# Fitting a nanobody to an acidic surface with nonpolar patches

The target is a DUF7344 domain-containing protein from *Natronolimnobius*, and the site poses a problem of mixed chemistry. Carboxylates lie beside nonpolar side chains and exposed backbone. A binder must cover the greasy parts without burying a charge that has no partner.

Target sequence: MHPETIDRTYKLLSNACRRQLLYLLLESEQWTVDTLARRLTAWEQETPAPAVTESETKQVKATLVHTHLPRLADHGAIEYDADREAVAPGSRFDEVCSFVDRARAVELGGSTSTQASSGELTS

Starting nanobody: QVQLQESGGGLVQPGGSLRLSCAASGSTSEILRMGWYRQAPGKQRELVAAIISKRIALYADSVKGRFTISRDNAKNTVYLQMNSLKPEDTAVYYCTARERGNFEKYWGQGTQVTVSS

Here is the predicted structure of the unmutated complex.
């Protein structure tokens, strides 16, 4: 891996919101910006997602659209389609997740973490 | 346009095993995700397992430990080894794929898996 790519990866991962977004992508194969924003808002406020208001979500959505999603997409960690408001893992997602595995274990409370196995998807 | 062809479905006794395979053809760009969904009669289609971004495996909780997904990236072929099958695993199993730059998933025609004594 090129040294400059490693530096960009660490800079990308130095933000807690971007790490949490990556953890959500491990739970589900595809997301809309609205559902990501709701889940990230719930995480920031330590509140169950159904209790999060649309006003609260709107602020996080703006930050996602203008800052986090473009940076993650530029790196290749995700693919982001602004017209469809859709987000999915990109071609470098595996690389980024290997850098973040230890942080994920610490931040999510040390649950079972066998090679990126995720919980059941309900949608 | 990507075409997906499933094979390996069939009738099996509870506790038995089956191996599904699915080959993708006609892709014009890198296939980033391949996986399996299933739909039982009267139920919504649900994810079974997927390999996202070429190597990270996801599993539904109901199949974790019993099913193993694998992928041959050179052949764009995904496999689902299904062990310890239960009657509740009875469903049509659909192969899926997503190309880089395309958010629409491609779907196979499905293969029937029936677990019955």
């Amino acid at each position: 891996m090129h040294p400059e790519t490693i530096d960009r990866t660490y800079k990308l991962l130095s933000n807690a919101c971007r790490r949490q977004l990556l953890y959500l992508l491990l739970e589900s194969e595809q997301w809309t910006v609205d559902t990501l924003a709701r889940r990230l808002t719930a995480w920031e406020q330590e509140t169950p997602a159904p209790a999060v208001t649309e006003s609260e979500t709107k602020q996080v959505k703006a930050t996602l659209v203008h800052t986090h999603l473009p940076r993650l997409a530029d790196h290749g960690a995700i693919e982001y389609d602004a017209d469809r408001e859709a987000v999915a893992p990109g071609s470098r997602f595996d690389e980024v997740c290997s850098f973040v595995d230890r942080a994920r274990a610490v931040e999510l409370g040390g649950s079972t973490s066998t090679q990126a196995s995720s919980g059941e998807l309900t949608s | 346009q990507v075409q997906l062809q499933e094979s390996g479905g069939g009738l099996v006794q509870p506790g038995g095993s089956l191996r599904l395979s699915c080959a993708a053809s006609g892709s014009t760009s890198e296939i980033l995700r391949m996986g399996w969904y299933r739909q039982a009669p009267g139920k919504q289609r649900e994810l079974v397992a997927a390999i996202i971004s070429k190597r990270i495996a996801l599993y539904a909780d109901s199949v974790k430990g019993r099913f193993t997904i694998s992928r041959d990236n050179a052949k764009n072929t995904v496999y689902l080894q299904m062990n310890s099958l239960k009657p509740e695993d009875t469903a049509v199993y659909y192969c899926t794929a997503r190309e880089r730059g395309n958010f629409e998933k491609y779907w196979g025609q499905g293969t029937q898996v029936t677990v019955s004594s």

Both chains are numbered sequentially, without an antibody numbering scheme. All structures and binding effects here are computed, and none is measured. Each variant is built on and compared with the template, the best design so far. Mutations always refer to the binder.

## 1. L32I and E104D

Leu32 in CDR1 rests against the target's Gly90 and Ser91, while Glu104 in CDR3 forms a salt bridge with its Arg84. Changing both is expected to hurt. No reliable pose emerges, leaving it unclear why such conservative mutations cost anything.

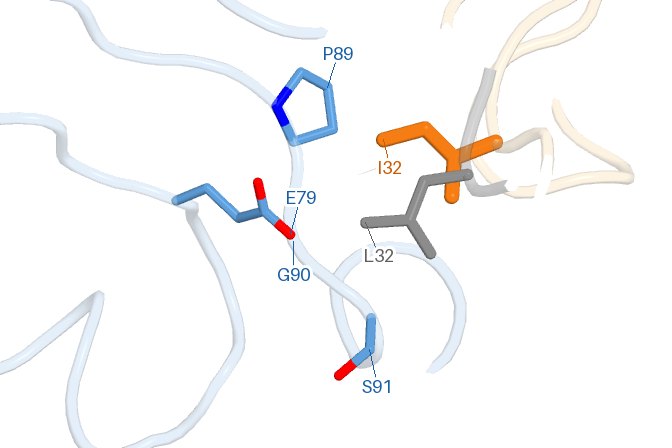
L32I near target Pro89, Gly90 and Ser91, with the old side chain gray, the new one orange and target residues blue. In every panel, a dashed line is a polar contact in that particular model; a bond that most other predictions lack is treated as absent in the text.

## 2. I52R and R100K

Ile52 in CDR2 contacts the target's Phe93, and Arg100 in CDR3 grazes its Glu79. This variant is less likely to bind, by the model, and its placement is uncertain. A charged arginine may be a poor substitute at a nonpolar contact.

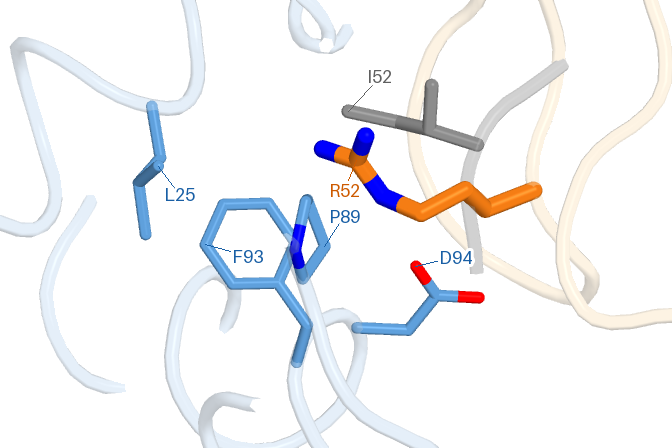
I52R overlaid on the template's pose, near target Pro89 and Phe93.

## 3. K54H and F103K

Lys54 in CDR2 has no lasting contact, whereas Phe103 in CDR3 lies across the target's strand residues Glu79 to Asp81 and Ala86 to Ala88. The pair is expected to hurt, and no clear pose results. Lysine complements the nearby acids but probably cannot replace the ring's broad face.

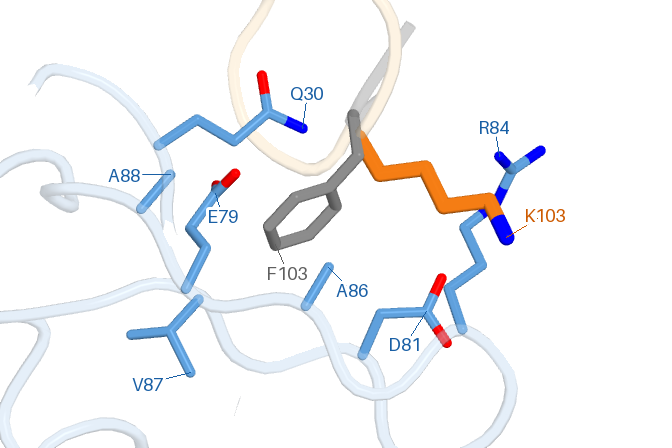
F103K overlaid on the template's pose, near target Glu79, Asp81 and Val87.

## 4. S53N and L58Y

In CDR2, Ser53 touches the target's Phe93 and hydrogen-bonds to its Gly90 backbone and Asp94, while Leu58 meets its Leu26. The model finds binding less likely and offers no dependable pose. Tyrosine may be too bulky here, though the two effects cannot be separated.

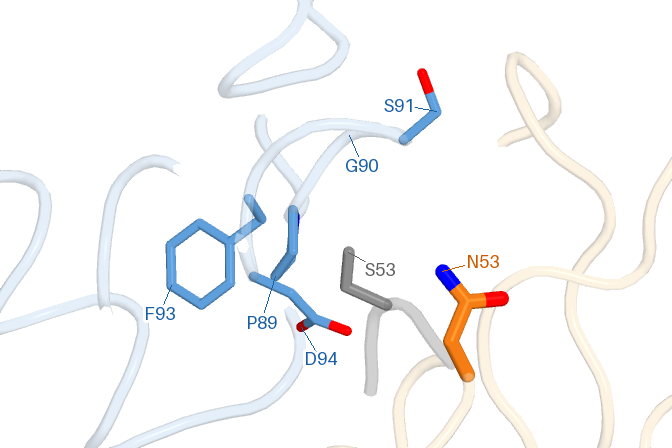
S53N overlaid on the template's pose, near target Gly90 and Asp94.

## 5. K54Y and Y59R

Neither Lys54 nor Tyr59, both in CDR2, touches the target consistently. Replacing them is expected to hurt. The complex is poorly defined, and the contacts offer no explanation.

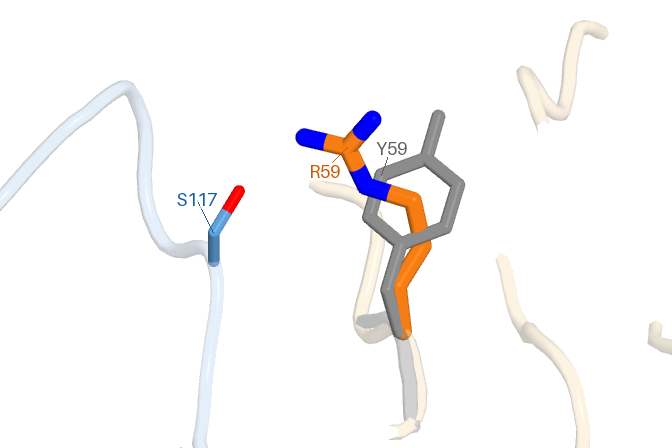
Y59R overlaid on the template's pose, with target Ser117.

## 6. S53N and E104D

Ser53 hydrogen-bonds to the target's Gly90 and Asp94, and Glu104 pairs with its Arg84. Together these mutations are expected to help, and the variant becomes the template.

Asn53 bonds to the target's Asp94 and the backbone of Gly90 and Ser91, while Asp104 keeps the salt bridge. Ile52 also gains the target's Pro89, and Phe103 its Gln30. The amide plausibly suits this loop's exposed backbone. Both mutations appeared earlier in losing pairs, so a pair's outcome need not describe either member.

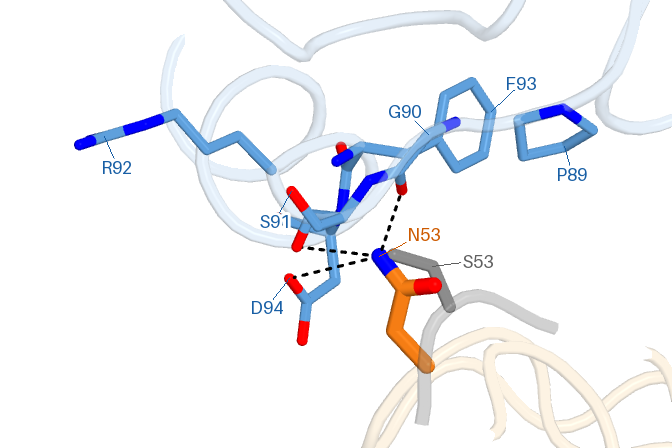
S53N beside target Gly90, Ser91 and Asp94.

## 7. R33K and N53K

Arg33 in CDR1 leans on the target's Glu29, and Asn53 bonds to its Gly90, Ser91 and Asp94. By the model, binding is far less likely, with no trustworthy pose. Lysine probably cannot reproduce the short amide's hydrogen bonds, even with an acid nearby.

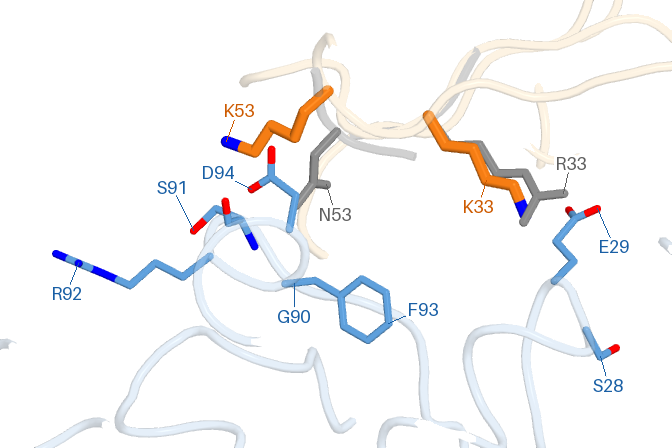
N53K and R33K overlaid on the template's pose, near target Glu29, Gly90 and Asp94.

## 8. R33N and I52A

Arg33 touches the target's Glu29, while Ile52 covers its Pro89 and Phe93. This pair is expected to hurt badly, and the binder finds no settled position. Alanine may leave a gap over the two rings, although Asn33 could also contribute.

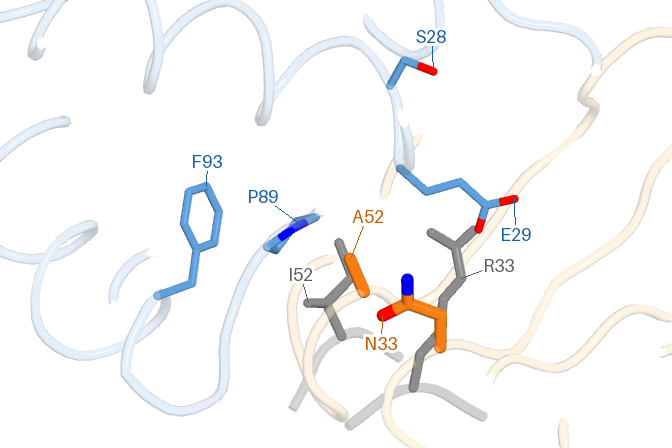
I52A and R33N with target Glu29, Pro89 and Phe93.

## 9. I56Y and E99W

Ile56 in CDR2 nestles among the target's Leu26, Phe93, Asp94 and Cys97. Glu99 in CDR3 only brushes its Glu79. The mutations are expected to make little difference, and the template stays.

The pose shifts, with Tyr56 meeting the target's Cys97, Ser98 and Ala116 and Trp99 remaining peripheral. Lys105 gains the target's Gln30, but Asn53 loses a bond to Asp94. Gains and losses may roughly cancel.

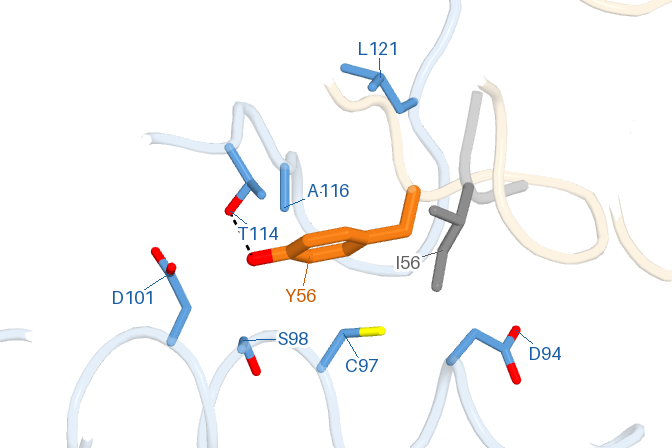
I56Y near target Cys97, Ser98 and Ala116.

## 10. I56K and F103I

Ile56 sits on the target's helical patch around Phe93, and Phe103 spans its strands. The variant is much less likely to bind, by the model, and cannot be placed with confidence. Adding charge at one nonpolar contact while shrinking the other plausibly undermines both.

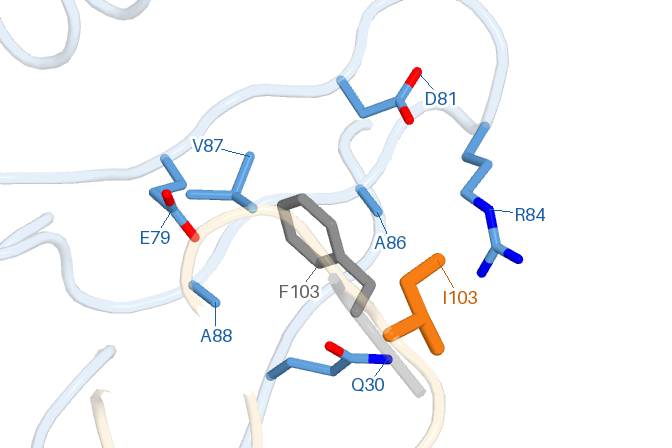
F103I overlaid on the template's pose, near target Glu79, Asp81 and Val87.

## 11. R55W and I56H

Arg55 in CDR2 forms a salt bridge with the target's Asp94, beside Ile56 on the helical patch. These changes are expected to hurt. Trp55 still touches Asp94 but cannot pair with its charge, and His56 retains only the target's Leu26 and Cys97. Either loss could be responsible.

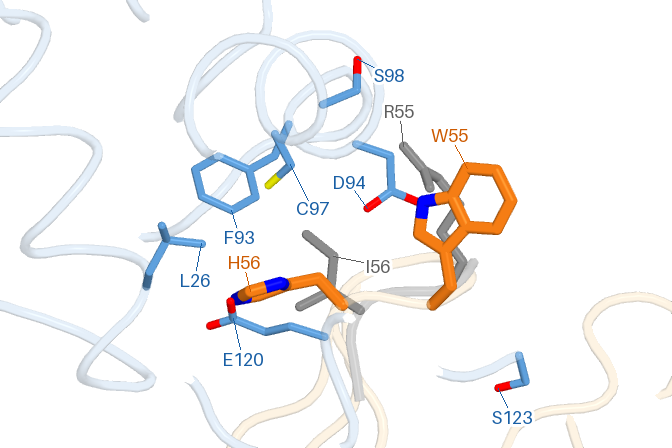
I56H and R55W with target Leu26, Phe93, Asp94 and Cys97.

## 12. A57L and R100A

Ala57 in CDR2 makes no regular contact, and Arg100 skims the target's Glu79 and Ser91. The model rates this variant more likely to bind, making it the template.

In a shifted pose, Leu57 just reaches the target's Ser118, Ala100 grazes its Glu79, and Asn53 loses a bond to Asp94. These contacts do not explain the gain.

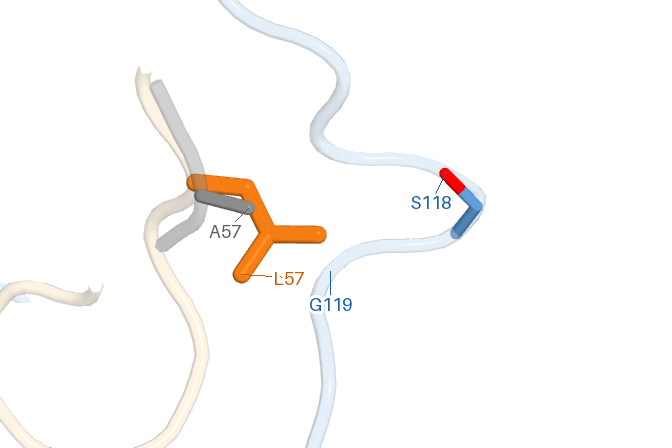
A57L near target Ser118 and Gly119, with the old binder overlaid on the new pose.

## 13. A100P and F103L

Ala100 has only a glancing contact with the target's Glu79, while Phe103 covers both strands. The pair is expected to hurt greatly.

The binder shifts, and Leu103 loses the target's Glu79 and Tyr80, despite gaining a backbone bond to Gln30. Lys105 also bonds to Gln30 but gives up its salt bridge with the target's Glu29. Leucine likely covers too little surface, and proline may constrain the loop.

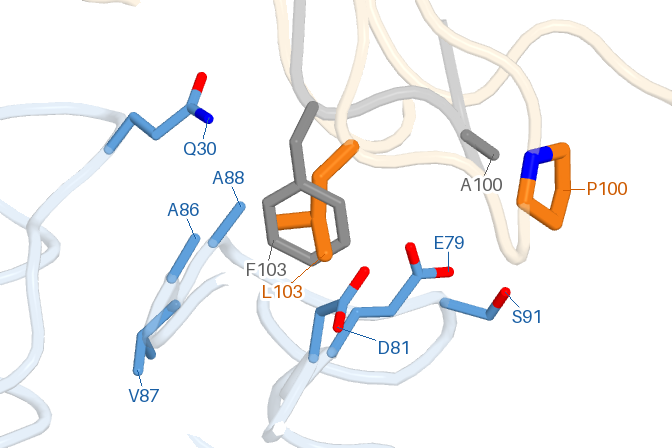
F103L and A100P with target Gln30, Glu79, Asp81 and Val87.

## 14. R33S and I56E

In this template Arg33 forms a salt bridge with the target's Glu29, and Ile56 occupies the helical patch. Binding becomes far less likely, by the model.

The pose moves and Ser33 scarcely reaches Glu29. Glu56 still touches the target's Leu26 and Phe93 but brings a negative charge close to its Asp94. That repulsion is a likely cause, which a new salt bridge from Arg55 to the target's Asp101 apparently cannot offset.

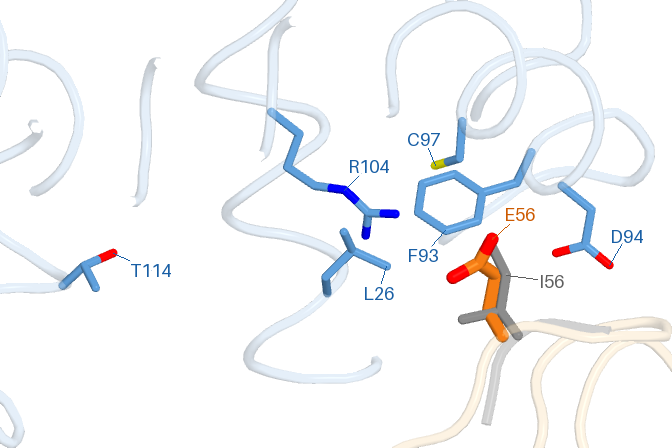
I56E near target Leu26, Phe93 and Asp94.

## 15. R33T and A100R

Arg33 pairs with the target's Glu29, and Ala100 brushes its Glu79. The mutations, one restoring the original Arg100, are expected to help and are carried forward.

Thr33 and Arg100 make only faint contacts. As the pose shifts, Asn53 regains its bond to the target's Asp94, Leu58 reaches Ser28 and Phe103 reaches Arg84, while Ile56 leaves Leu26 and Cys97. The benefit may come from this reseating, and the salt bridge at position 33 appears dispensable.

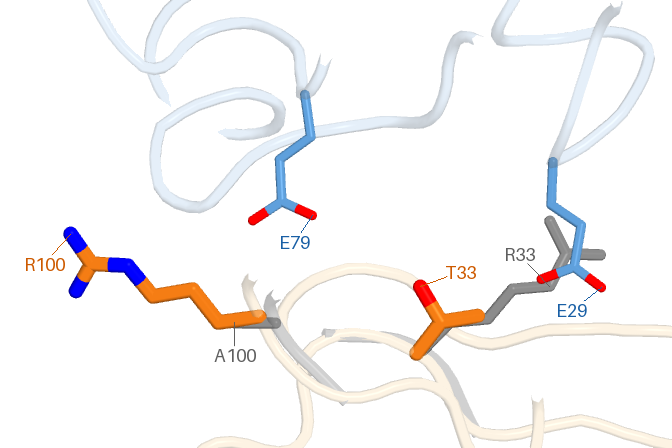
R33T and A100R with target Glu29 and Glu79.

## 16. L32I and L58I

Leu32 lies against the target's Gly90 and Ser91, and Leu58 against its Leu26 and Ser28. By the model this variant is more likely to bind, so it takes over as template.

Ile32 keeps Ser91, while Ile58 contacts the target's Leu26, Glu27 and Glu29. Asn53 trades bonds to the target's Ser91 backbone and Asp94 side chain for one to the Asp94 backbone. Branching nearer the main chain may improve the fit, though L32I also featured in a losing pair.

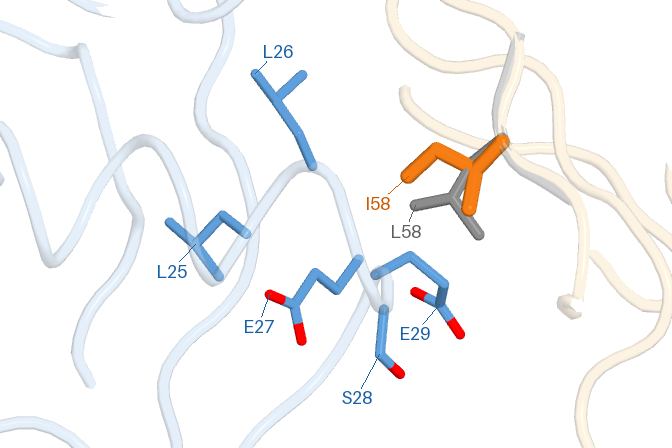
L58I near target Leu26, Glu27 and Glu29, with the old binder overlaid on the new pose.

## 17. L57A and R100P

Leu57 has no persistent contact here, and Arg100 skims the target's Glu79 and Ser91. Replacing them is expected to hurt.

Both new residues barely reach the target. Asn53 regains a bond to its Ser91, but packing is lost between Ile32 and Ser91, Thr33 and Glu29, and Arg98 and Ala88. An indirect change in loop shape is possible.

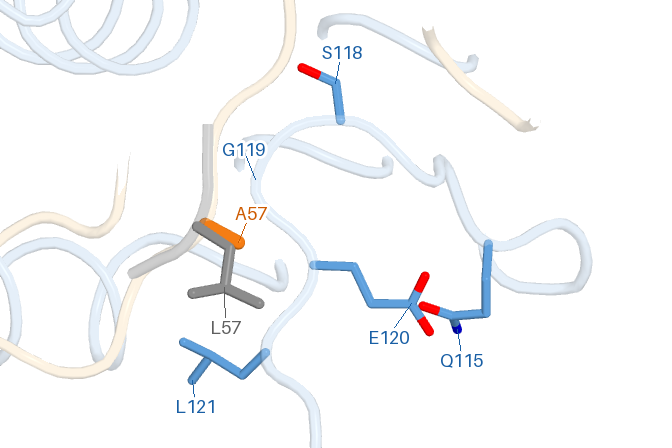
L57A near target Gly119 and Glu120.

## 18. G101Y and F103L

In CDR3, the Gly101 backbone hydrogen-bonds to the target's Glu79, and Phe103 covers the strands plus its Gln30 and Arg84. The variant is expected to hurt severely and yields no credible pose. Tyrosine may disturb a turn that needs glycine, while leucine again removes the ring.

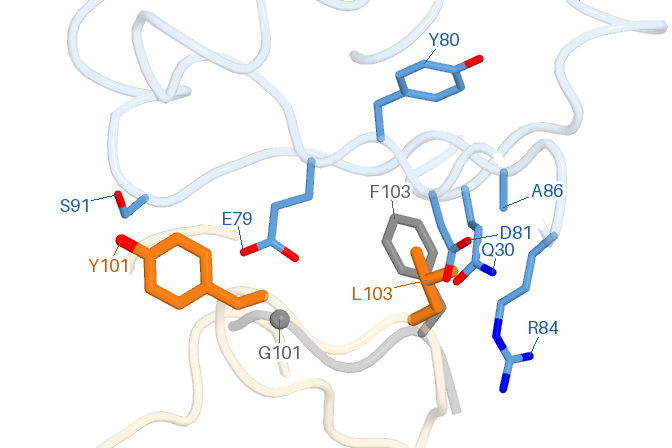
F103L and G101Y overlaid on the template's pose, near target Glu79, Tyr80 and Asp81.

## 19. N53I and F103H

Asn53 bonds to the backbone of the target's Gly90 and Asp94, and Phe103 spreads over its strands. The model makes binding far less likely and leaves the pose unresolved. An isoleucine side chain cannot hydrogen-bond, and histidine's smaller, polar ring is probably a poor stand-in for phenylalanine.

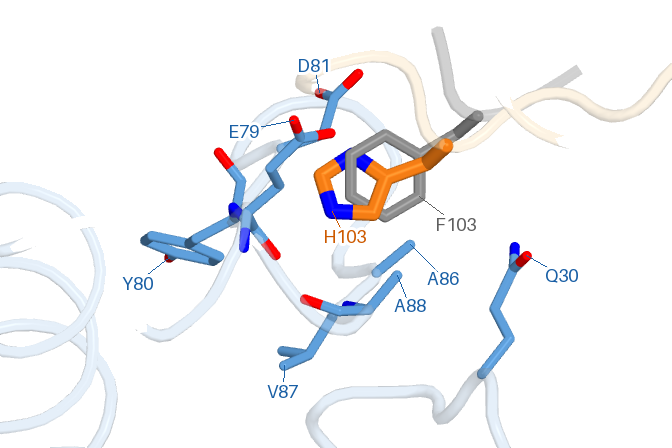
F103H overlaid on the template's pose, near target Glu79, Asp81 and Val87.

## What the target wants

The best design is variant 16, carrying L32I, R33T, S53N, A57L, L58I and E104D. By the model, it is far more likely to bind than the start, and its interface is confidently predicted.

Final sequence: QVQLQESGGGLVQPGGSLRLSCAASGSTSEIITMGWYRQAPGKQRELVAAIINKRILIYADSVKGRFTISRDNAKNTVYLQMNSLKPEDTAVYYCTARERGNFDKYWGQGTQVTVSS

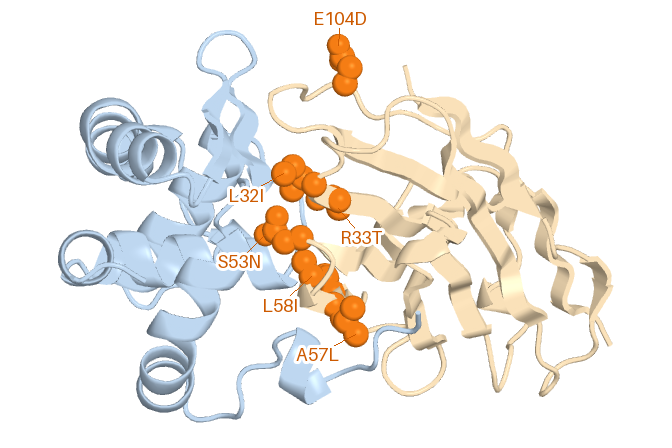
The final complex, with the target pale blue, the binder pale orange and side chains that differ from the start as orange spheres.

The predictions favor a broad nonpolar ring on the target's strands. Every variant replacing Phe103 fares worse, although each carries a second mutation. They also favor aliphatic side chains at binder positions 52, 56 and 58, covering the target's Pro89, Phe93 and Leu26. Tyrosine at 56 appears tolerable.

Around that core, the favored design uses a small polar residue, Asn53, to bond to the target's backbone, and keeps Gly101 and framework Tyr37 bonded to its Glu79 and Glu29. Charges are matched in binder-to-target pairs: Arg55 with Asp94, Arg98 with Glu79, Asp104 with Arg84, and Lys105 with Glu29.

The predictions argue against charge at 52 or 56, especially an acid beside the target's Asp94, and against shrinking Ile52, placing lysine or isoleucine at 53, proline at 100 or bulk at 101. These are inferences from paired mutations, but they suggest that positive charge suits this acidic site only where it finds a partner without displacing close packing or hydrogen bonds.